# Shaping a minibinder against a peroxiredoxin

The target, a thioredoxin-dependent peroxiredoxin from Alphaproteobacteria: MTIELKINDNIPNFTLPLSDDSLFNSEELKKKLYIIYFYPKDNTPGCTNEAKDFSSLKKDFDKIDAEIIGISKDSIKKHKNFIEKQDLKIKLASDEEGSVIESFGVWVEKKMYGRTYMGIERSTFIISSEKKILEVYKKVKVKNHANFVLERAKELI

The starting minibinder, 94 residues long: SMAEKLAEYKRENETYAKAFQRYFGGYKKAHKEGNRGEMKKYLKLLKKLRDSHNKFFEKVEAEEGIDQNFATHADSLAIFIEDVVDMILDVLYN

Predicted structure:
């Protein structure tokens, strides 16, 4: 069973806890844009670089009324530690049960040295205030990604 | 040359992958035998391996012009090692 969300689809309805102890509710989108990115695991080097890249651009995203939210299966406690350790300026959502990750179609089979396991596919979605997907980036490579997303977001407003 | 440097990085990453397979294999055997002392020994080795590989990956990602498919592969190993460490911590201490 394969879930694939595409440009012009509405995102699923969901609520997730955020690293600032508030709730993200997909039914209450108040910003012009939401940059929702999925990443495998807090405190790993690639995920750290991705979060730091987005954090470094937070003010530029603010200028276009865009919110950045990173989603992983890590707990809120792990997210708070990650944010403090790396001085991150973005919010992180916790999907410990993985239901939101699965509903976006980014919980995928991976292979590593002959072993098969499930994991989060690094991805980014640009979402309108009407819950419409404007862009989808799958199998994301971290280098230059956050800036590319910012430039695309600017074109969409 | 970048080609020679890439080949060396690939060999180094493979050394980490082989050590991971050996240590995780040792952990799984210890777990099957109920040998908590050996399980903790391999957890310690895996934590050291994780930390060493993370530093290696930072070198890879800092390299200007590095092949991004390789960088993605090395990143995936770092993530997998961390997942295994977390799983072992849950087994031993939860």
């Amino acid at each position: 069973m394969t879930i694939e969300l595409k440009i012009n689809d509405n995102i699923p309805n969901f609520t997730l806890p955020l690293s600032d102890d508030s709730l993200f509710n997909s039914e209450e989108l108040k910003k012009k844009l939401y940059i929702i990115y999925f990443y495998p695991k807090d405190n790993t080097p690639g995920c750290t670089n991705e979060a730091k890249d987005f954090s470094s651009l937070k003010k530029d995203f603010d200028k276009i009324d865009a919110e950045i939210i990173g989603i992983s299966k890590d707990s809120i406690k792990k997210h708070k530690n990650f944010i403090e350790k790396q001085d991150l300026k973005i919010k992180l959502a916790s999907d410990e049960e993985g239901s939101v990750i699965e509903s976006f179609g980014v919980w995928v089979e991976k292979k590593m040295y002959g072993r098969t396991y499930m994991g989060i596919e690094r991805s980014t979605f640009i979402i309108s205030s009407e819950k419409k997907i404007l862009e989808v980036y799958k199998k994301v490579k971290v280098k230059n990604h956050a800036n590319f997303v910012l430039e695309r977001a600017k074109e969409l407003i | 040359s970048m080609a020679e440097k890439l080949a060396e990085y690939k060999r180094e990453n493979e050394t980490y992958a082989k050590a991971f397979q050996r240590y995780f294999g040792g952990y799984k055997k210890a777990h099957k035998e109920g040998n908590r002392g050996e399980m903790k020994k391999y957890l310690k080795l895996l934590k050291k391996l994780r930390d060493s590989h993370n530093k290696f990956f930072e070198k890879v990602e800092a390299e200007e012009g590095i092949d991004q498919n390789f960088a993605t592969h090395a990143d995936s190993l770092a993530i997998f090692i961390e997942d295994v460490v977390d799983m072992i911590l849950d087994v031993l201490y939860n």

The target site has two flanks. One runs from Pro40 to Gly46, the other holds Met112, Tyr113, Arg115 and Tyr117, and Arg122 lies nearby. The binder's third helix meets both flanks, while its first helix faces target Tyr113 and its second faces target Pro45.

Every structure, gain, loss and neutral result here is computed rather than measured. Each round mutates the parent sequence, the best design so far, and only an improvement replaces it.

## The third helix and its neighbours

Q: Round 1 changes Ala78 to Met, Ile79 to Glu and Phe80 to Asn. What happens?

A: The modelled interface deteriorates sharply. In the parent sequence, Ala78 touches target Pro45, Ile79 covers Pro40 and Thr44, and Phe80 rests against Met112, Arg115 and Tyr117. The variant cannot be placed reliably, so lost nonpolar packing is only a plausible cause.

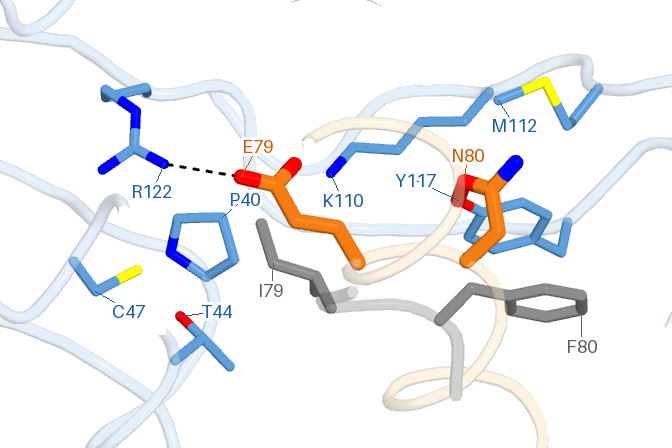
Ile79 to Glu and Phe80 to Asn near target Pro40, Thr44, Met112 and Tyr117, with old side chains gray, new ones orange and target residues blue. The close-ups each come from a single predicted structure, whose polar contacts are dashed; some don't hold up in repeat predictions, and the text doesn't count them.

Q: What follows from Ala17 to Tyr and Phe57 to Tyr in round 2?

A: The modelled interface improves, and both mutations are kept. On the first helix, Tyr17 reaches target Met112 as well as Tyr113. On the second, Tyr57 stays against target Pro45. The wider coverage may help, though neither mutation is tested alone.

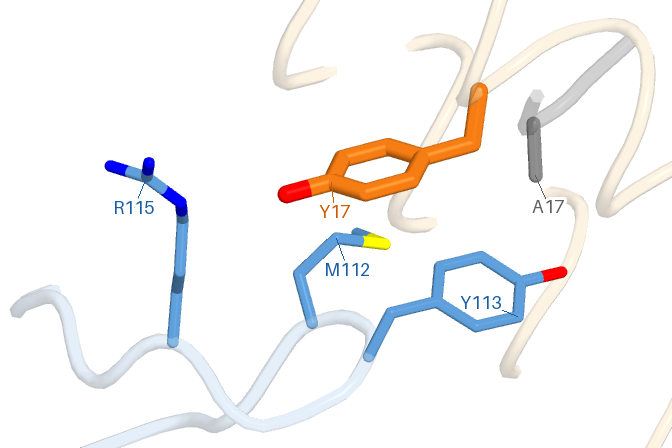
Ala17 to Tyr beside target Met112, Tyr113 and Arg115.

Q: How does round 3 fare with Asn69 to Gln, Leu77 to Ile and Glu82 to Ala?

A: It improves the modelled interface and becomes the parent sequence. Ile77 touches target Tyr113 in addition to Met112, Ala82 keeps target Lys41 but loses Thr44, and position 69 remains marginal. Binder Phe20 and Gln21 now engage target Tyr113 in place of Asn13 and Glu14, and binder Phe24 meets Arg115, suggesting a better seat on this flank.

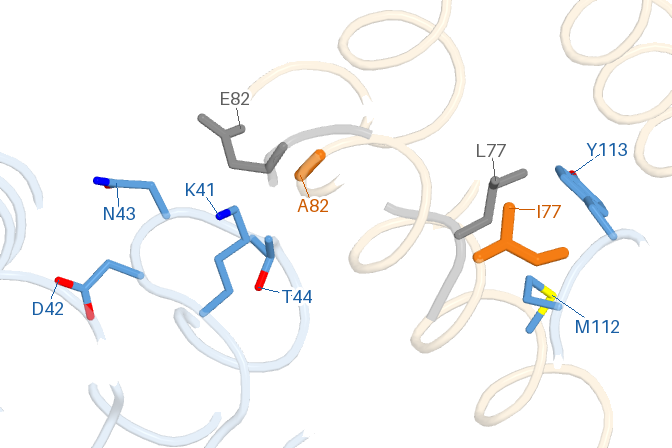
Glu82 to Ala and Leu77 to Ile with target Lys41, Thr44, Met112 and Tyr113.

## Around target Pro40 and Pro45

Q: Round 4 takes Ile79 to Val and Ala82 to Ser. What is the effect?

A: The modelled interface deteriorates. Val79 retains target Pro40 and Thr44 and adds Lys41, which position 82 still touches. These contacts do not explain the decline, although valine may fill the space less fully.

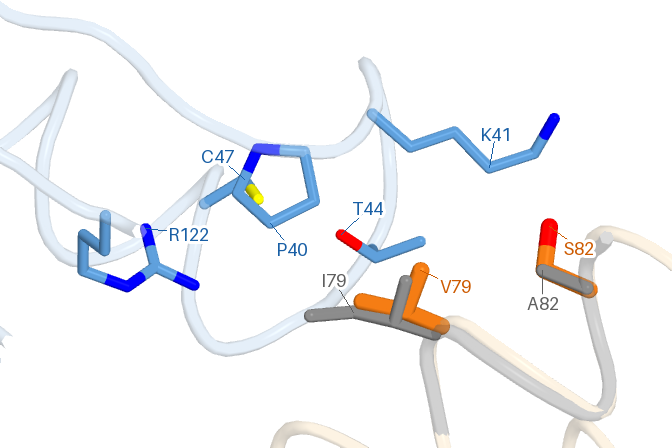
Ile79 to Val and Ala82 to Ser near target Pro40, Lys41 and Thr44.

Q: What about round 5, with Phe24 to Trp, Asn54 to Arg, Tyr57 to His and Gln68 to Arg?

A: A large deterioration of the modelled interface follows. Trp24 loses contact with target Arg115, and His57 keeps target Pro45 but not Gly46. Arg54 also brings positive charge near target Lys85. Repulsion and lost packing could both contribute.

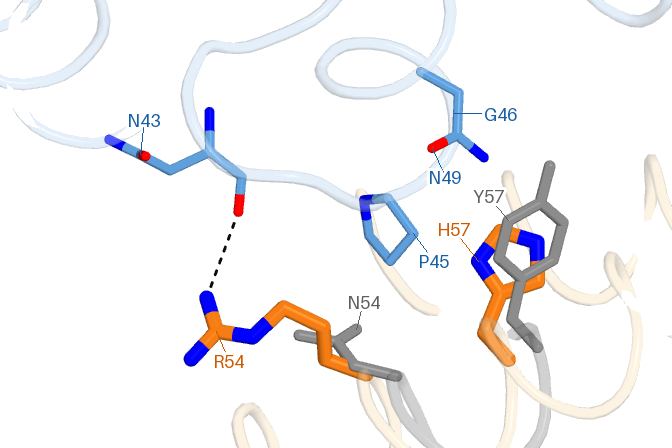
Tyr57 to His and Asn54 to Arg around target Pro45 and Gly46.

Q: In round 6, Ile79 to His accompanies Asp83 to Glu. How does the interface respond?

A: It deteriorates greatly in the model. Glu83 preserves the salt bridge to target Lys41, while His79 keeps target Pro40 and Thr44, reaches Cys47 and hydrogen bonds to Arg122. A polar ring may fit here less well than isoleucine, despite the added contacts.

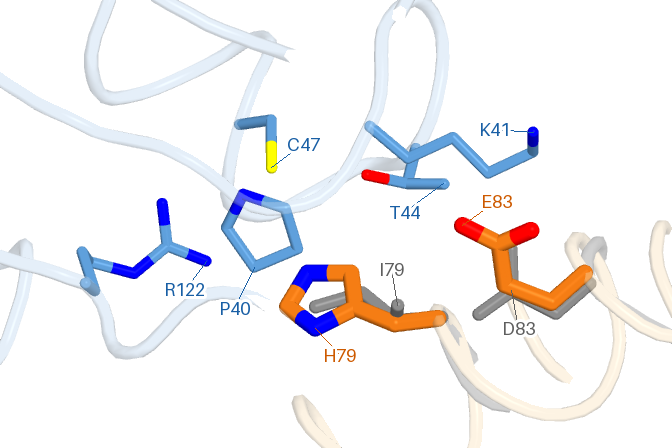
Ile79 to His and Asp83 to Glu with target Pro40, Lys41, Cys47 and Arg122.

Q: Where do Glu58 to Val, Ser76 to Tyr and Ala82 to Asn lead in round 7?

A: The modelled interface deteriorates markedly. Val58 largely loses target Pro45, and Asn82 adds target Thr44. Where Ser76 grazed target Met112, tyrosine reaches Lys110 and Tyr117. The binder shifts, perhaps to accommodate that ring, and its Phe20, Gln21 and Phe24 lose their contacts.

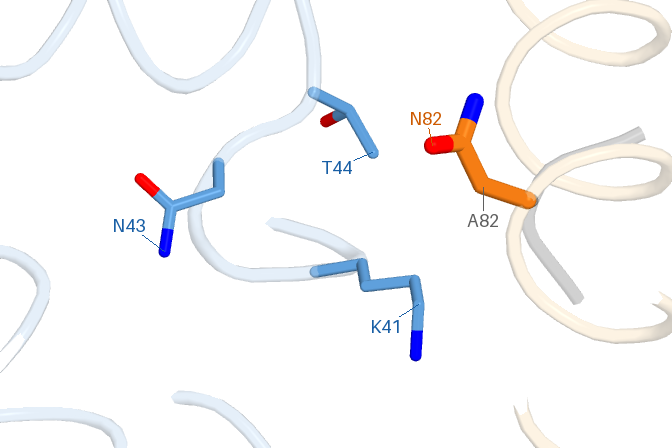
Ala82 to Asn beside target Lys41, Asn43 and Thr44.

Q: Round 8 combines Phe20 to Ile, Asn54 to Leu and Ile79 to Glu. What results?

A: The model shows a steep deterioration. Ile20 loses target Tyr113, while Leu54 stays on target Pro45. Glu79 gains salt bridges to target Lys110 and Arg122, but these may not repay the cost of burying a charge against Pro40 and Thr44.

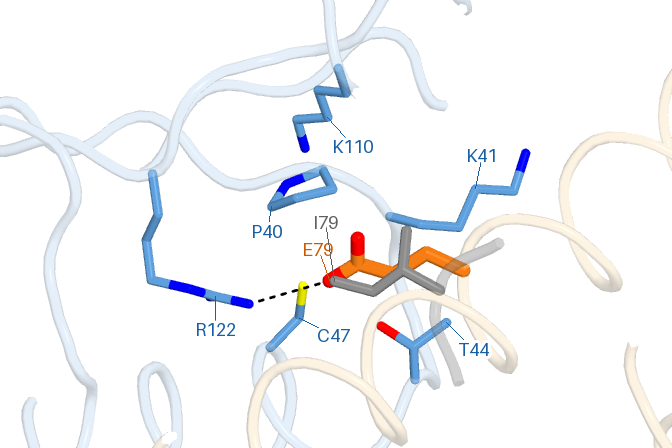
Ile79 to Glu among target Pro40, Thr44, Lys110 and Arg122.

## Target Lys41, Arg122 and the two flanks

Q: What do Glu61 to Lys and Asp83 to Asn do in round 9?

A: The modelled interface deteriorates badly. Asn83 trades the salt bridge with target Lys41 for a hydrogen bond, and position 61 still only brushes target Asn49. Both mutations make the binder more positive, which may suit this lysine- and arginine-rich site poorly.

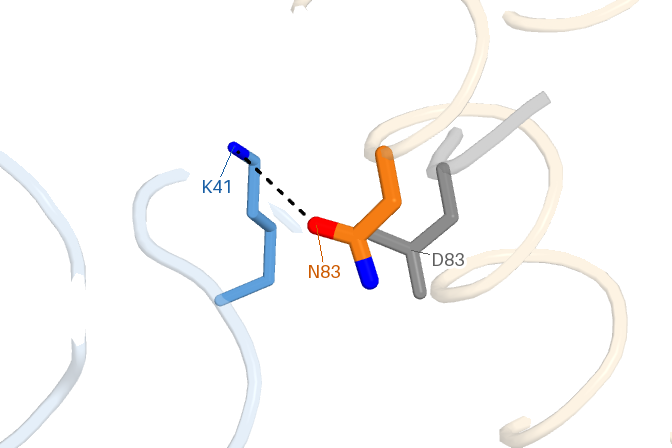
Asp83 to Asn next to target Lys41.

Q: Round 10 pairs Tyr17 to Ala with Asp75 to Trp. How does it compare?

A: The modelled interface deteriorates severely, leaving no dependable binding arrangement. In the parent sequence, Tyr17 touches target Tyr113 and Asp75 forms a salt bridge with target Arg122. Replacing that small acid with a bulky ring is a likely cause, though it is not isolated.

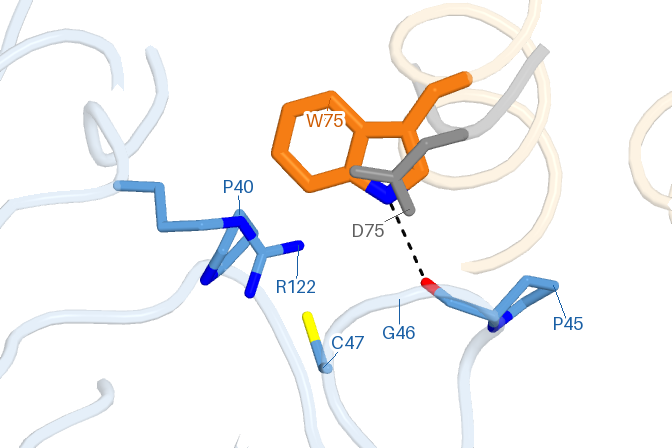
Asp75 to Trp near target Gly46, Cys47 and Arg122.

Q: What comes of Tyr57 to Trp, Gln68 to Leu, Thr72 to Tyr and Ser76 to Ile in round 11?

A: The modelled interface deteriorates substantially. Trp57 retains target Pro45 and Gly46. The other positions, previously marginal, gain packing: Leu68 and Tyr72 against target Lys141, and Ile76 against target Lys110, Met112 and Tyr117. However, binder Phe20, Gln21 and Phe24 lose their contacts, so the added bulk may unsettle the first helix.

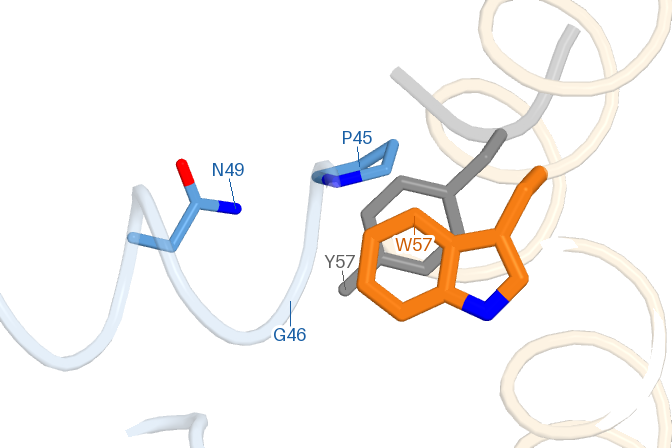
Tyr57 to Trp beside target Pro45, Gly46 and Asn49.

Q: Round 12 brings Tyr16 to Leu, Phe20 to Ile, Gln69 to Ser and Asp75 to Leu. What happens?

A: The modelled interface deteriorates sharply, and the binder's placement becomes uncertain. Positions 16 and 69 are peripheral in the parent sequence, whereas Phe20 meets target Tyr113 and Asp75 pairs with target Arg122. Leucine is near aspartate in size but uncharged, which hints that the charge matters.

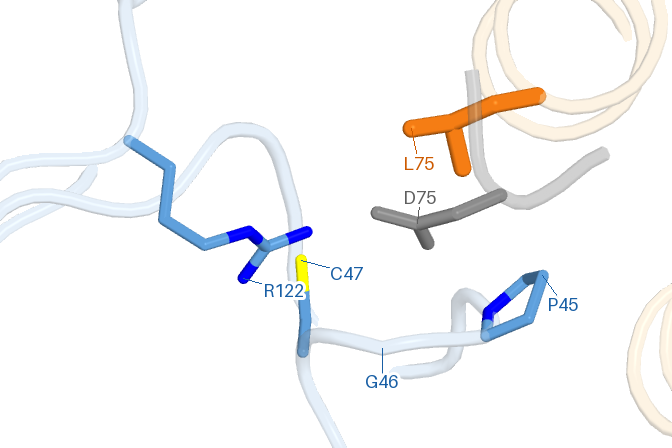
Asp75 to Leu near target Gly46 and Arg122.

Q: And round 13, with Tyr17 to Arg, Tyr57 to Phe, Gln68 to Ser and Phe80 to Val?

A: Here the modelled interface deteriorates greatly. Positions 17 and 57 keep their partners, and Ser68 meets target Lys141. Val80 holds target Met112 and Tyr117 but loses Tyr113 and Arg115, suggesting that spanning this flank takes a broad side chain.

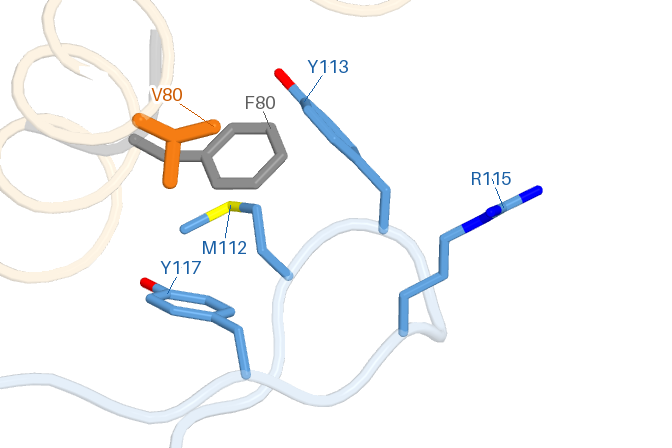
Phe80 to Val among target Met112, Tyr113, Arg115 and Tyr117.

Q: Round 14 changes Tyr17 to Ala, Lys28 to Glu, Tyr57 to Val and Asp83 to Leu. What is the result?

A: The modelled interface improves, and all four mutations enter the parent sequence. Lys28 placed a like charge near target Arg115, whereas Glu28 forms a salt bridge with it. Leu83 gives up target Lys41 to lie against Tyr117, so the Asp83 salt bridge is dispensable in this combination.

Ala17 still touches target Tyr113, and Val57 keeps target Pro45 while leaving Gly46. Binder Asp75 gains a hydrogen bond to that glycine's backbone, and binder Glu61 bonds to target Asn49. Better charge matching and a closer fit may share the credit.

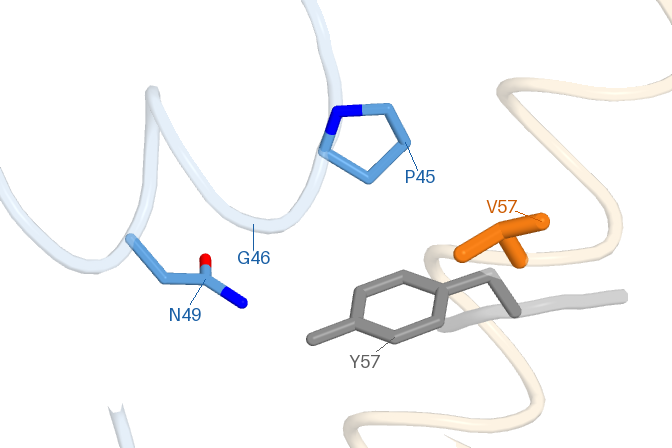
Tyr57 to Val beside target Pro45, Gly46 and Asn49.

## From target Asn49 to Tyr117

Q: How do Glu61 to Tyr and Asp75 to His fare in round 15?

A: They bring a large deterioration of the modelled interface. Tyr61 loses the hydrogen bond to target Asn49. His75 hydrogen bonds to target Arg122 and the backbone of Gly46 and Cys47, but the salt bridge is gone. These bonds may be a poor substitute for the charge pair.

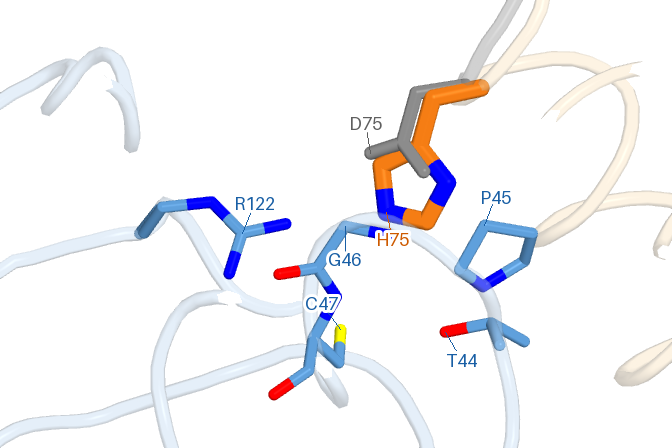
Asp75 to His with target Gly46, Cys47 and Arg122.

Q: What follows Glu61 to Asn, His73 to Phe and Leu83 to Met in round 16?

A: The modelled interface is essentially unchanged, so the parent sequence stays. Asn61 loses the bond to target Asn49, Phe73 keeps target Met112, and Met83 touches target Lys41 as well as Tyr117. These positions may be tolerant, or the effects may cancel.

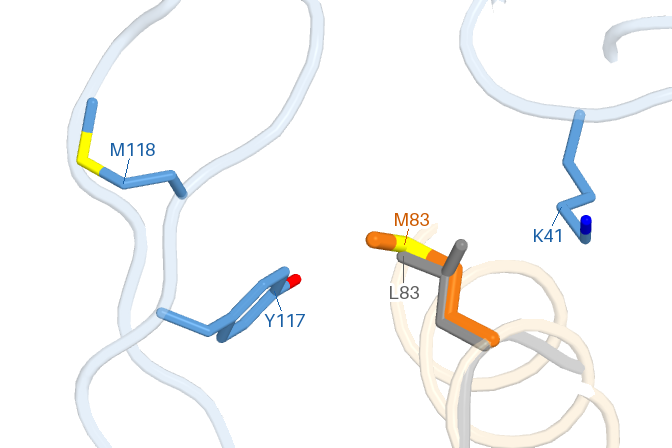
Leu83 to Met near target Lys41, Tyr117 and Met118.

## The whole interface

The best design carries the mutations of rounds 2, 3 and 14, with position 17 back at alanine. Its modelled interface is greatly improved over the start.

Its sequence: SMAEKLAEYKRENETYAKAFQRYFGGYEKAHKEGNRGEMKKYLKLLKKLRDSHNKFVEKVEAEEGIDQQFATHADSIAIFIALVVDMILDVLYN

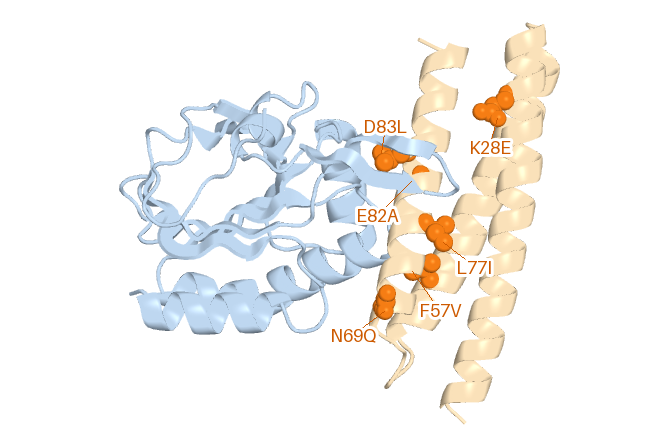
The final complex, with the target pale blue, the binder pale orange and side chains that differ from the start as orange spheres.

The predictions favor an interface carried by the binder's third helix, although every round combines mutations and individual roles remain inferences. Position 75 suits a small acid that meets target Arg122 and the Gly46 backbone. Position 79 suits isoleucine against target Pro40 and Thr44, and position 80 an aromatic ring across target Met112, Tyr113, Arg115 and Tyr117.

Around this core, the favored design sets an acid at 28 opposite target Arg115. It places nonpolar side chains at 20 and 77 against target Tyr113, at 24 against Arg115, at 57 against Pro45 and at 83 against Tyr117. Large rings appear unnecessary at 17 and 57.

The predictions argue against removing the charge at 75, making 79 polar or smaller, shrinking 80, adding bulk at 76, or bringing more positive charge toward this basic site.